# Shaping a nanobody interface against an actinomycete glutaredoxin domain

The target is a glutaredoxin domain-containing protein from Actinomycetes.

Target sequence: MKNPTPRPSSGMSGLDEWFTLSVTDVAISQNSPITVYSTTWCGYCIRLKKQLSAAGIAYEEVDIEFDQHAADFVGRVNNGNHVVPTVKFPNGATATNPSLAQVKQILAN

Starting nanobody: QLQLVESGGGLVQAGGSMRLSCAASRNVDLSGAGWHRQAPGKQRELVAKISGGIPDYADSVKGRFTISRDNTKNTVYLQMNSLKVEDTAVYYCAAMSETRLGFYWGQGTQVTVSS

The predicted pose of the binder on its target:
């Protein structure tokens, strides 16, 4: 709901002229984005994020420098090492320093 | 495993100086390094960071603290001058290793500034 402007189509999906997809938007946001665990100090993280953006793959970013829970998770999936980038997929799988091709392959499953 | 080991902490009077050191447990290239601190009951905050030879500081320590690196020893230093009671905290070294693709914190060293 984010946003208003609804005159003509407001009757179909409630307030939101703008979008009759409000329910779909919530479902998509809960199931769609991968999570990229990163730091601002990480060259491979910068490259992967640029590749994901160029490929149109939505992602959320978590900076483990300032998020201990995220760092602990990254450690658990990397044998105690805080390896970045680490990617978590909606199905619960993780990939450590994956290529764009590997990300696409995992998303296709 | 790469570990970061801090040293140099302890008790110091206000107005005094102290130098913290942070050494990597293995000889690896560090792409960046920094110091965080956490006072009792407060969130951890970045104090100083050095990346690509360029330092950056929290406003509360500018002009008093200096971060530096000795790449030949894989060691990062924090020189703390004109210390204040509010500088009392556990100080944590942080660093990024490109060789290991890892981000690391040390265990922390206590700095206590008494009036």
């Amino acid at each position: 709901m984010k946003n208003p402007t609804p005159r003509p189509s407001s009757g179909m999906s409630g307030l939101d002229e703008w979008f009759t997809l409000s329910v779909t938007d919530v479902a998509i946001s809960q199931n769609s984005p991968i999570t990229v665990y990163s730091t601002t100090w990480c060259g491979y993280c910068i490259r992967l994020k640029k590749q994901l953006s160029a490929a149109g793959i939505a992602y959320e970013e978590v900076d483990i420098e300032f998020d201990q829970h995220a760092a602990d998770f990254v450690g658990r999936v990397n044998n105690g090492n805080h390896v970045v980038p680490t990617v978590k997929f909606p199905n619960g799988a993780t990939a450590t320093n994956p290529s764009l091709a590997q990300v696409k392959q995992i998303l296709a499953n | 495993q790469l570990q970061l080991v801090e040293s140099g902490g302890g008790l110091v009077q206000a107005g005094g100086s102290m130098r913290l050191s942070c050494a990597a447990s293995r000889n690896v290239d560090l792409s960046g390094a920094g110091w965080h601190r956490q006072a009792p009951g407060k969130q951890r905050e970045l104090v100083a960071k050095i990346s690509g030879g360029i330092p950056d500081y929290a406003d509360s320590v500018k002009g008093r603290f200096t971060i530096s690196r000795d790449n030949t020893k894989n060691t990062v230093y924090l020189q703390m001058n004109s210390l204040k009671v509010e500088d009392t905290a556990v100080y944590y070294c942080a660093a990024m290793s490109e060789t290991r693709l890892g981000f690391y914190w040390g265990q922390g060293t206590q700095v206590t500034v008494s009036s």

The site consists mostly of target loops. One stretch, Thr39 to Tyr44, carries Trp41 and runs into a helix. Another spans Ile64 to Phe66, and a third Gly80 to Val84, with Ala71 and Asn97 completing the surface.

All structures and outcomes here are computed rather than measured, by comparing predicted interfaces. Each trial alters the working design, the best nanobody so far. Numbering is sequential along each chain and follows no antibody scheme.

## Around the target's Trp41

The first trial changes serine 31 to aspartate in CDR1, where the serine only grazes the target's Trp41. The variant comes out behind in the prediction. It cannot be placed reliably on the target, and so faint an original contact does not explain the loss.

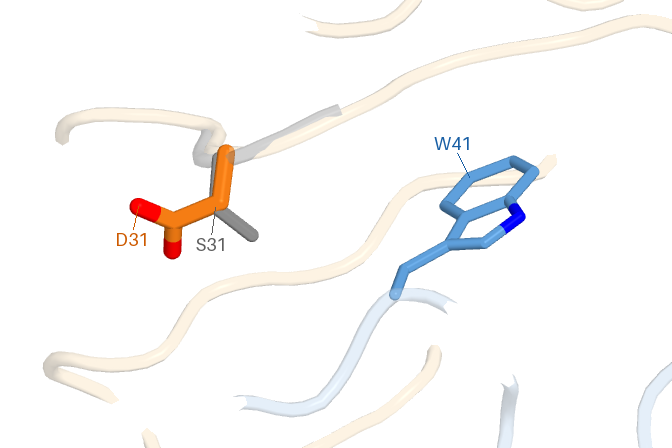
Serine 31 to aspartate beside target Trp41, with the old side chain in gray, the new one in orange and the target in blue. Throughout, dashed lines are the polar contacts of just the one model drawn; the text counts only contacts that most of the models share.

Next comes phenylalanine 103 to tyrosine in CDR3. The phenylalanine rests against target Thr39, Trp41 and Glu65, while its backbone hydrogen-bonds to His82. The modelled interface deteriorates sharply, leaving no dependable arrangement of the chains. Tyrosine adds only a hydroxyl, so this spot may lack either room or a partner for a polar group.

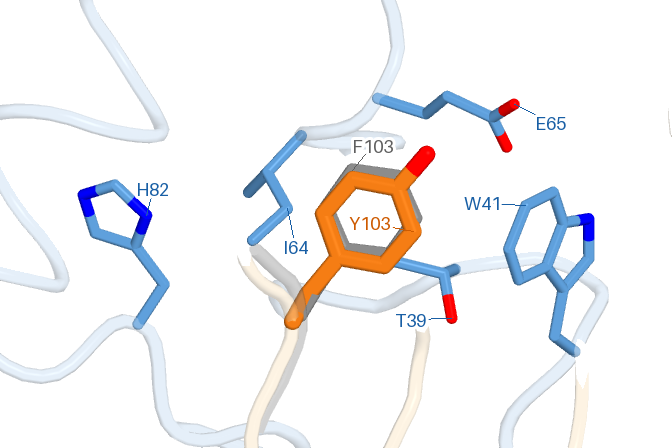
Phenylalanine 103 to tyrosine among target Thr39, Trp41, Glu65 and His82.

In CDR2, the replacement of lysine 49 to serine alters a residue that hydrogen-bonds to target Thr40 and lies against Trp41. This variant falls far behind, and its position on the target is uncertain. Serine is probably too short to supply either of the lysine's contacts.

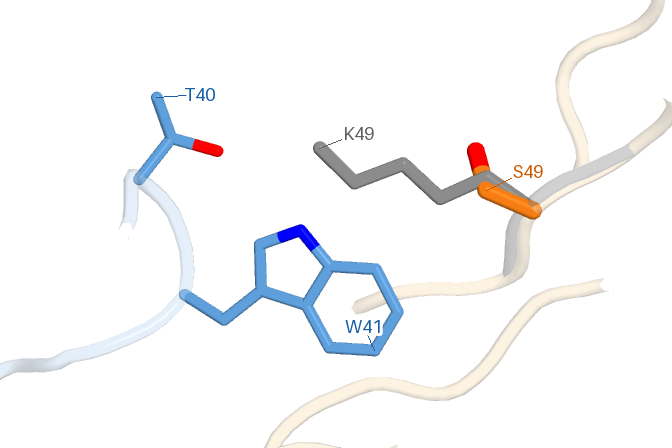
Lysine 49 to serine, laid onto the earlier design's pose, near target Thr40 and Trp41.

The following trial pairs glycine 34 to tryptophan with phenylalanine 103 to glutamine. The glycine, in CDR1, just brushes target Trp41, which the phenylalanine also meets along with Thr39, Glu65 and His82. The prediction is much poorer and yields no trustworthy complex. Crowding at position 34 or loss of the ring at 103 could be responsible, but the trial cannot separate them.

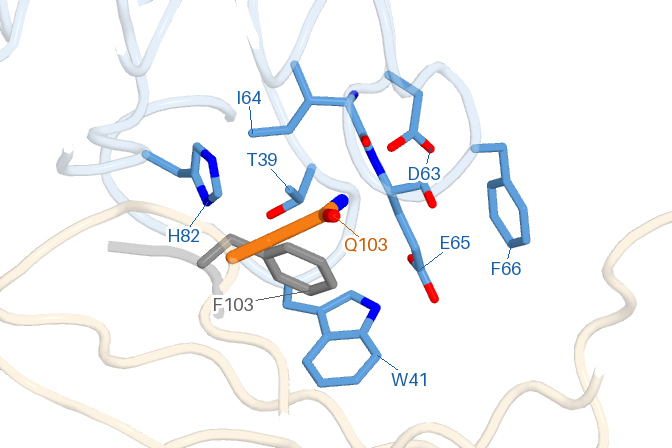
Phenylalanine 103 to glutamine, laid onto the earlier design's pose, with target Thr39, Trp41, Glu65 and His82.

## CDR3 along the target's Asn81 to Val84

Still on the starting design, a trial changes leucine 101 to isoleucine. The leucine contacts target Tyr44, Val83 and Asn97, and shares a backbone hydrogen bond with Val84. The modelled interface deteriorates. The new contacts are uncertain, but isoleucine branches next to the backbone, which may fit poorly where the two main chains meet.

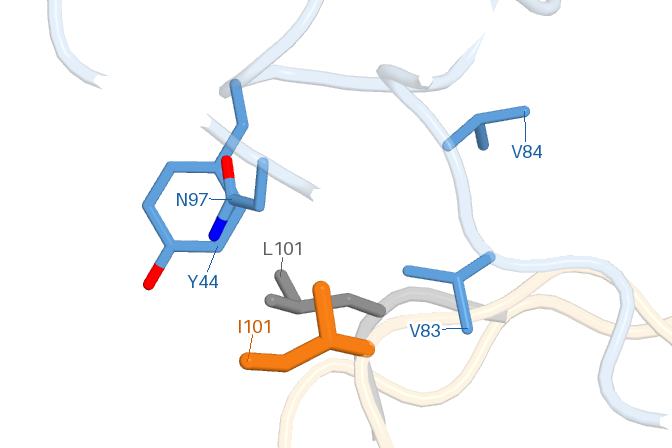
Leucine 101 to isoleucine beside target Tyr44, Val83, Val84 and Asn97.

One position along, the replacement is glycine 102 to isoleucine, where the glycine makes only glancing contact with target His82 and Val83. This variant comes out ahead in the prediction and becomes the working design. Ile102 leans against target Asn81, probably adding contact surface that glycine, with no side chain, cannot offer.

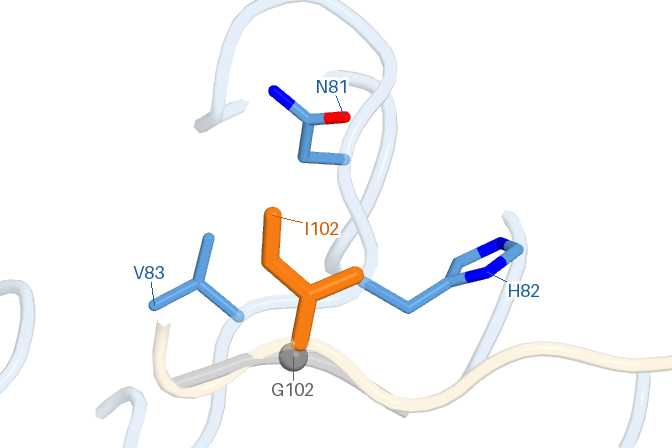
Glycine 102 to isoleucine near target Asn81, His82 and Val83.

## CDR1 and CDR2 facing the target's Trp41

Changing glycine 34 to proline revisits the light CDR1 contact with target Trp41. The result lies far behind the working design, with no reliable placement. Proline restricts the backbone and removes its amide hydrogen, either of which could disturb a position suited to glycine.

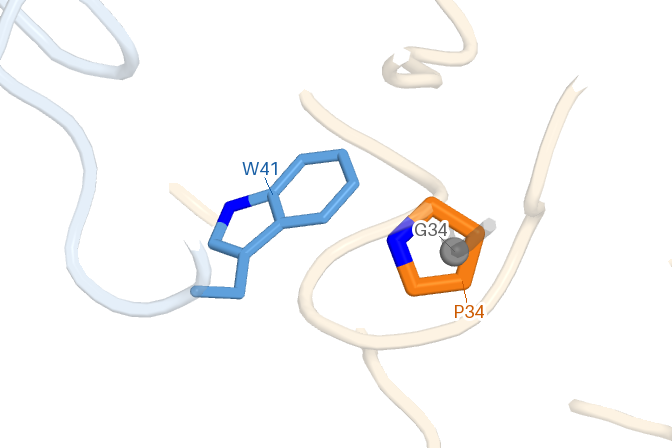
Glycine 34 to proline next to target Trp41.

The next trial takes serine 51 to leucine, at a CDR2 position with no consistent target contact. The modelled interface improves, and Leu51 is carried forward. The leucine only just reaches target Trp41. A more nonpolar neighbor may suit that ring, although so slight a contact is an incomplete explanation.

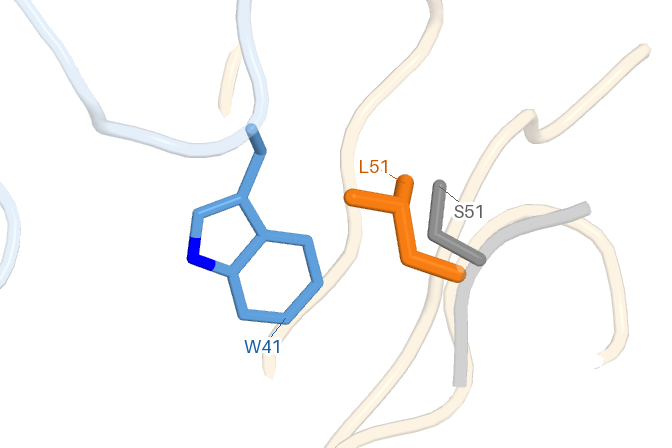
Serine 51 to leucine near target Trp41.

## CDR3 against the target's Trp41 to Tyr44

The replacement of glutamate 98 to tryptophan affects a residue that touches target Cys42 and hydrogen-bonds to the backbone of Gly43. It comes out behind in the prediction, so glutamate stays. Trp98 bonds instead to the backbone of target Trp41, and the binder's Leu51 settles against that same residue. These gains apparently do not repay the loss of a carboxylate, a group well suited to the backbone amides at the start of a helix.

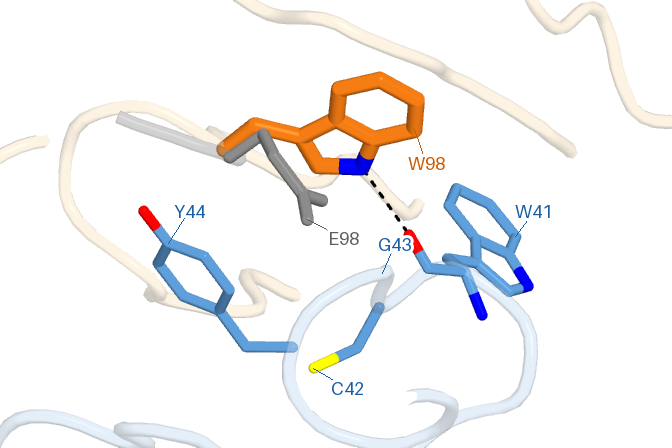
Glutamate 98 to tryptophan beside target Trp41, Cys42, Gly43 and Tyr44.

Two replacements then arrive together: methionine 96 to phenylalanine and leucine 101 to methionine. Met96 contacts target Trp41, Cys42 and Val84, while Leu101 now touches target Tyr44 and Asn97 and bonds to the Val84 backbone. The pair comes out ahead, and both enter the working design.

Phe96 keeps the same partners, and Met101 adds target Val83 to those of the leucine. Elsewhere, the binder's Leu51 gains contact with target Trp41, while its Glu98 loses target Cys42. An aromatic ring and a flexible, unbranched chain may fill this surface better, though neither can be credited alone.

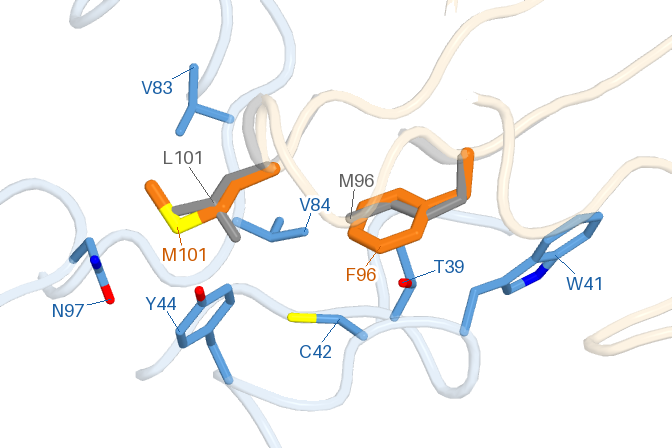
Methionine 96 to phenylalanine and leucine 101 to methionine, with target Trp41, Cys42, Tyr44, Val83, Val84 and Asn97.

## The target's Thr39, Thr40 and Trp41

Another trial changes glycine 34 to tyrosine, again at the edge of target Trp41. The modelled interface deteriorates greatly, and no well-defined complex emerges. There is probably too little space here for a large ring.

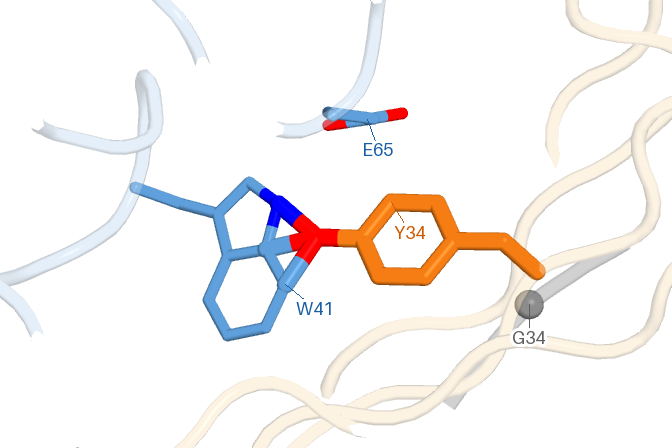
Glycine 34 to tyrosine near target Trp41 and Glu65.

The next replacement is lysine 49 to threonine, with the lysine still bonded to target Thr40 and resting on Trp41. The prediction puts this variant far behind. Thr49 preserves the Trp41 contact but loses the hydrogen bond, suggesting that lysine's reach or charged tip matters in this design.

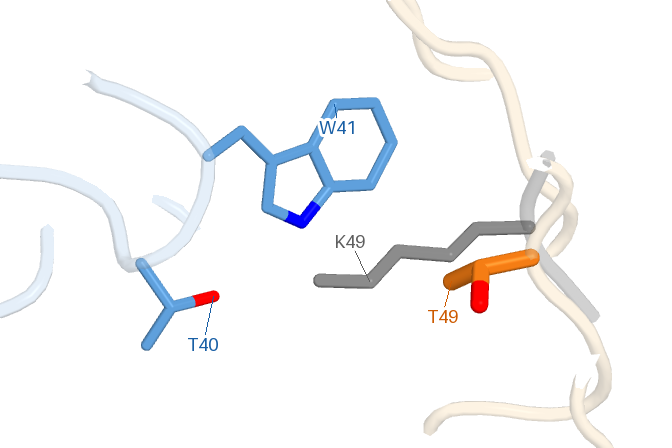
Lysine 49 to threonine beside target Thr40 and Trp41.

In CDR3, methionine 101 to leucine is combined with phenylalanine 103 to leucine. The methionine side chain meets target Tyr44, Val83 and Asn97, and the phenylalanine ring meets Thr39, Trp41 and Glu65. Together the replacements come out behind and are set aside.

Both positions keep their backbone hydrogen bonds, but Leu101 loses target Val83, and Leu103 trades target Trp41 for Ile64. The binder's Leu51 and Ala94 also lose touch with Trp41. Looser enclosure of that tryptophan is a plausible cause, though the share of each replacement is unknown.

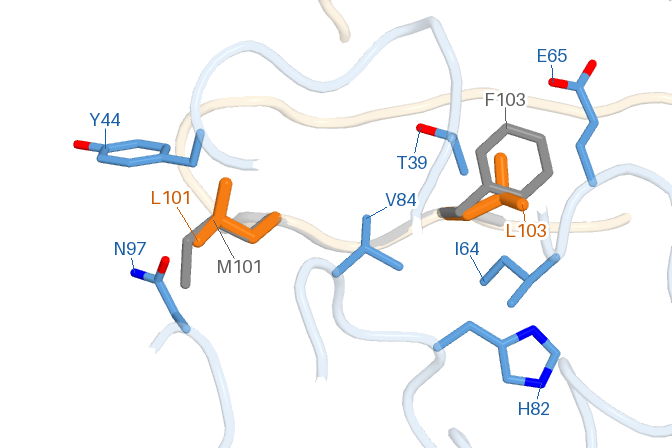
Methionine 101 to leucine and phenylalanine 103 to leucine, with target Thr39, Tyr44, Ile64, Glu65, His82 and Val84.

Changing alanine 94 to valine enlarges a CDR3 residue already in contact with target Trp41. The modelled interface improves, and Val94 joins the working design. Valine keeps that contact and may fill the space more snugly. The binder's Trp105 gains a hydrogen bond to the backbone of target Glu65, while its Leu46 leaves target Phe66 and its Lys49 loses the bond to target Thr40. The benefit may therefore involve a wider adjustment of the interface.

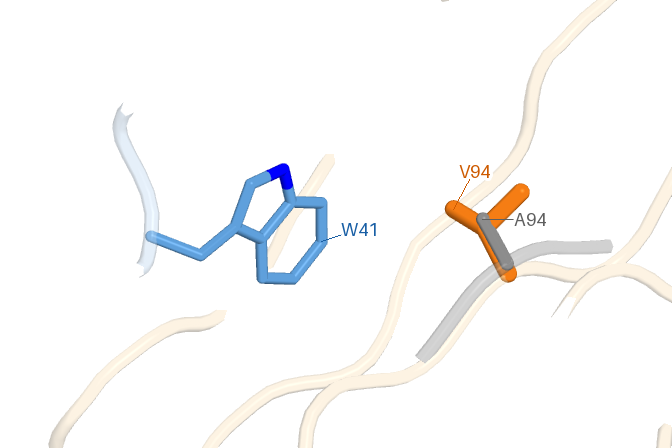
Alanine 94 to valine next to target Trp41.

A CDR2 trial combines lysine 49 to threonine with leucine 51 to lysine. Both original residues lie against target Trp41. The prediction is essentially unchanged, and the working design stays as it is. Both new residues also touch Trp41. Threonine may cost less than before because the bond to target Thr40 is already absent, or because Lys51 restores a nearby positive charge.

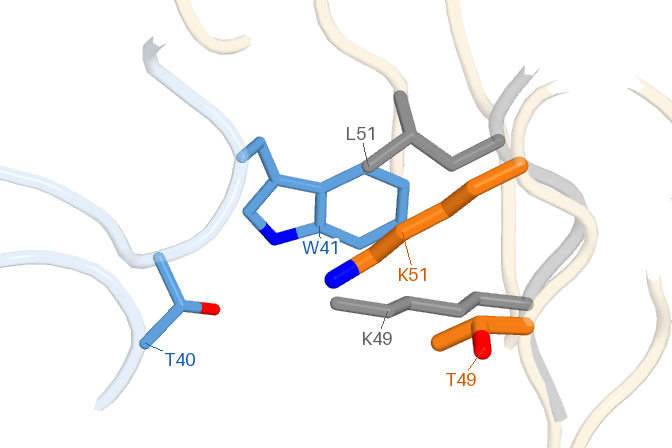
Lysine 49 to threonine and leucine 51 to lysine, beside target Thr40 and Trp41.

The replacement of glycine 34 to alanine adds a single methyl group where the binder skims target Trp41. The variant comes out behind in the prediction, so glycine remains. Ala34 makes fuller contact with Trp41, but the binder's Glu98 loses its contact with target Tyr44. Even a methyl may shift the fit, though it costs less than proline or tyrosine.

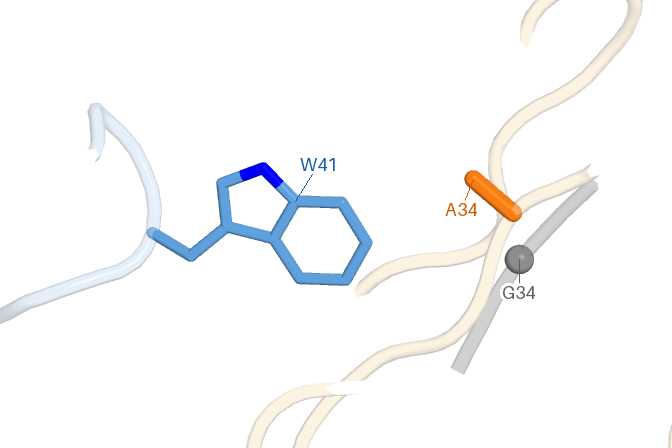
Glycine 34 to alanine next to target Trp41.

## What this target wants from a binder

The best design of the series carries Leu51, Val94, Phe96, Met101 and Ile102. It comes out far ahead of the start, and its interface is predicted with confidence.

Final nanobody: QLQLVESGGGLVQAGGSMRLSCAASRNVDLSGAGWHRQAPGKQRELVAKILGGIPDYADSVKGRFTISRDNTKNTVYLQMNSLKVEDTAVYYCVAFSETRMIFYWGQGTQVTVSS

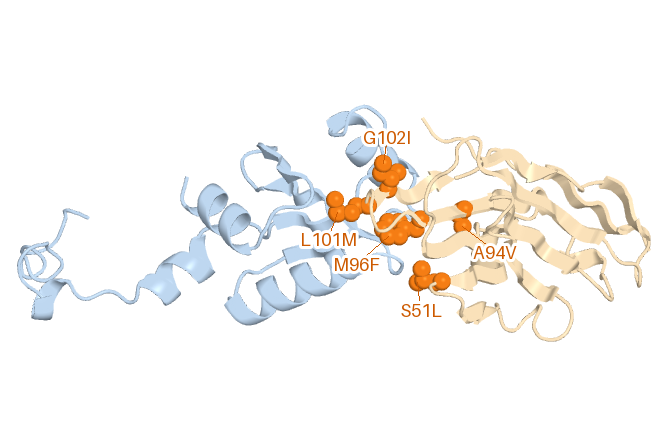
The whole final complex, with the target in pale blue, the binder in pale orange and side chains that differ from the start as orange spheres.

The predictions favor enclosing target Trp41 in nonpolar surface: aliphatic side chains at binder positions 51 and 94, phenylalanines at 96 and 103, and the long stem of Lys49. Position 34 does best as glycine, which appears to leave the tryptophan room.

Along CDR3, they favor backbone hydrogen bonds from positions 101 and 103 to target Val84 and His82, respectively. Methionine suits 101 when paired with Phe96, isoleucine at 102 reaches target Asn81, and glutamate at 98 bonds to the backbone of target Gly43. The framework also contributes, though no trial varies it: His36 and Trp105 hydrogen-bond to target Glu65, and Gln1 to target Gly80 and Asn81.

The modelled results argue against adding a side chain at binder position 34, or shortening Lys49 on its own while it bonds to target Thr40. They also disfavor aspartate at 31, tryptophan at 98, isoleucine at 101 and, especially, a hydroxyl on the ring at 103.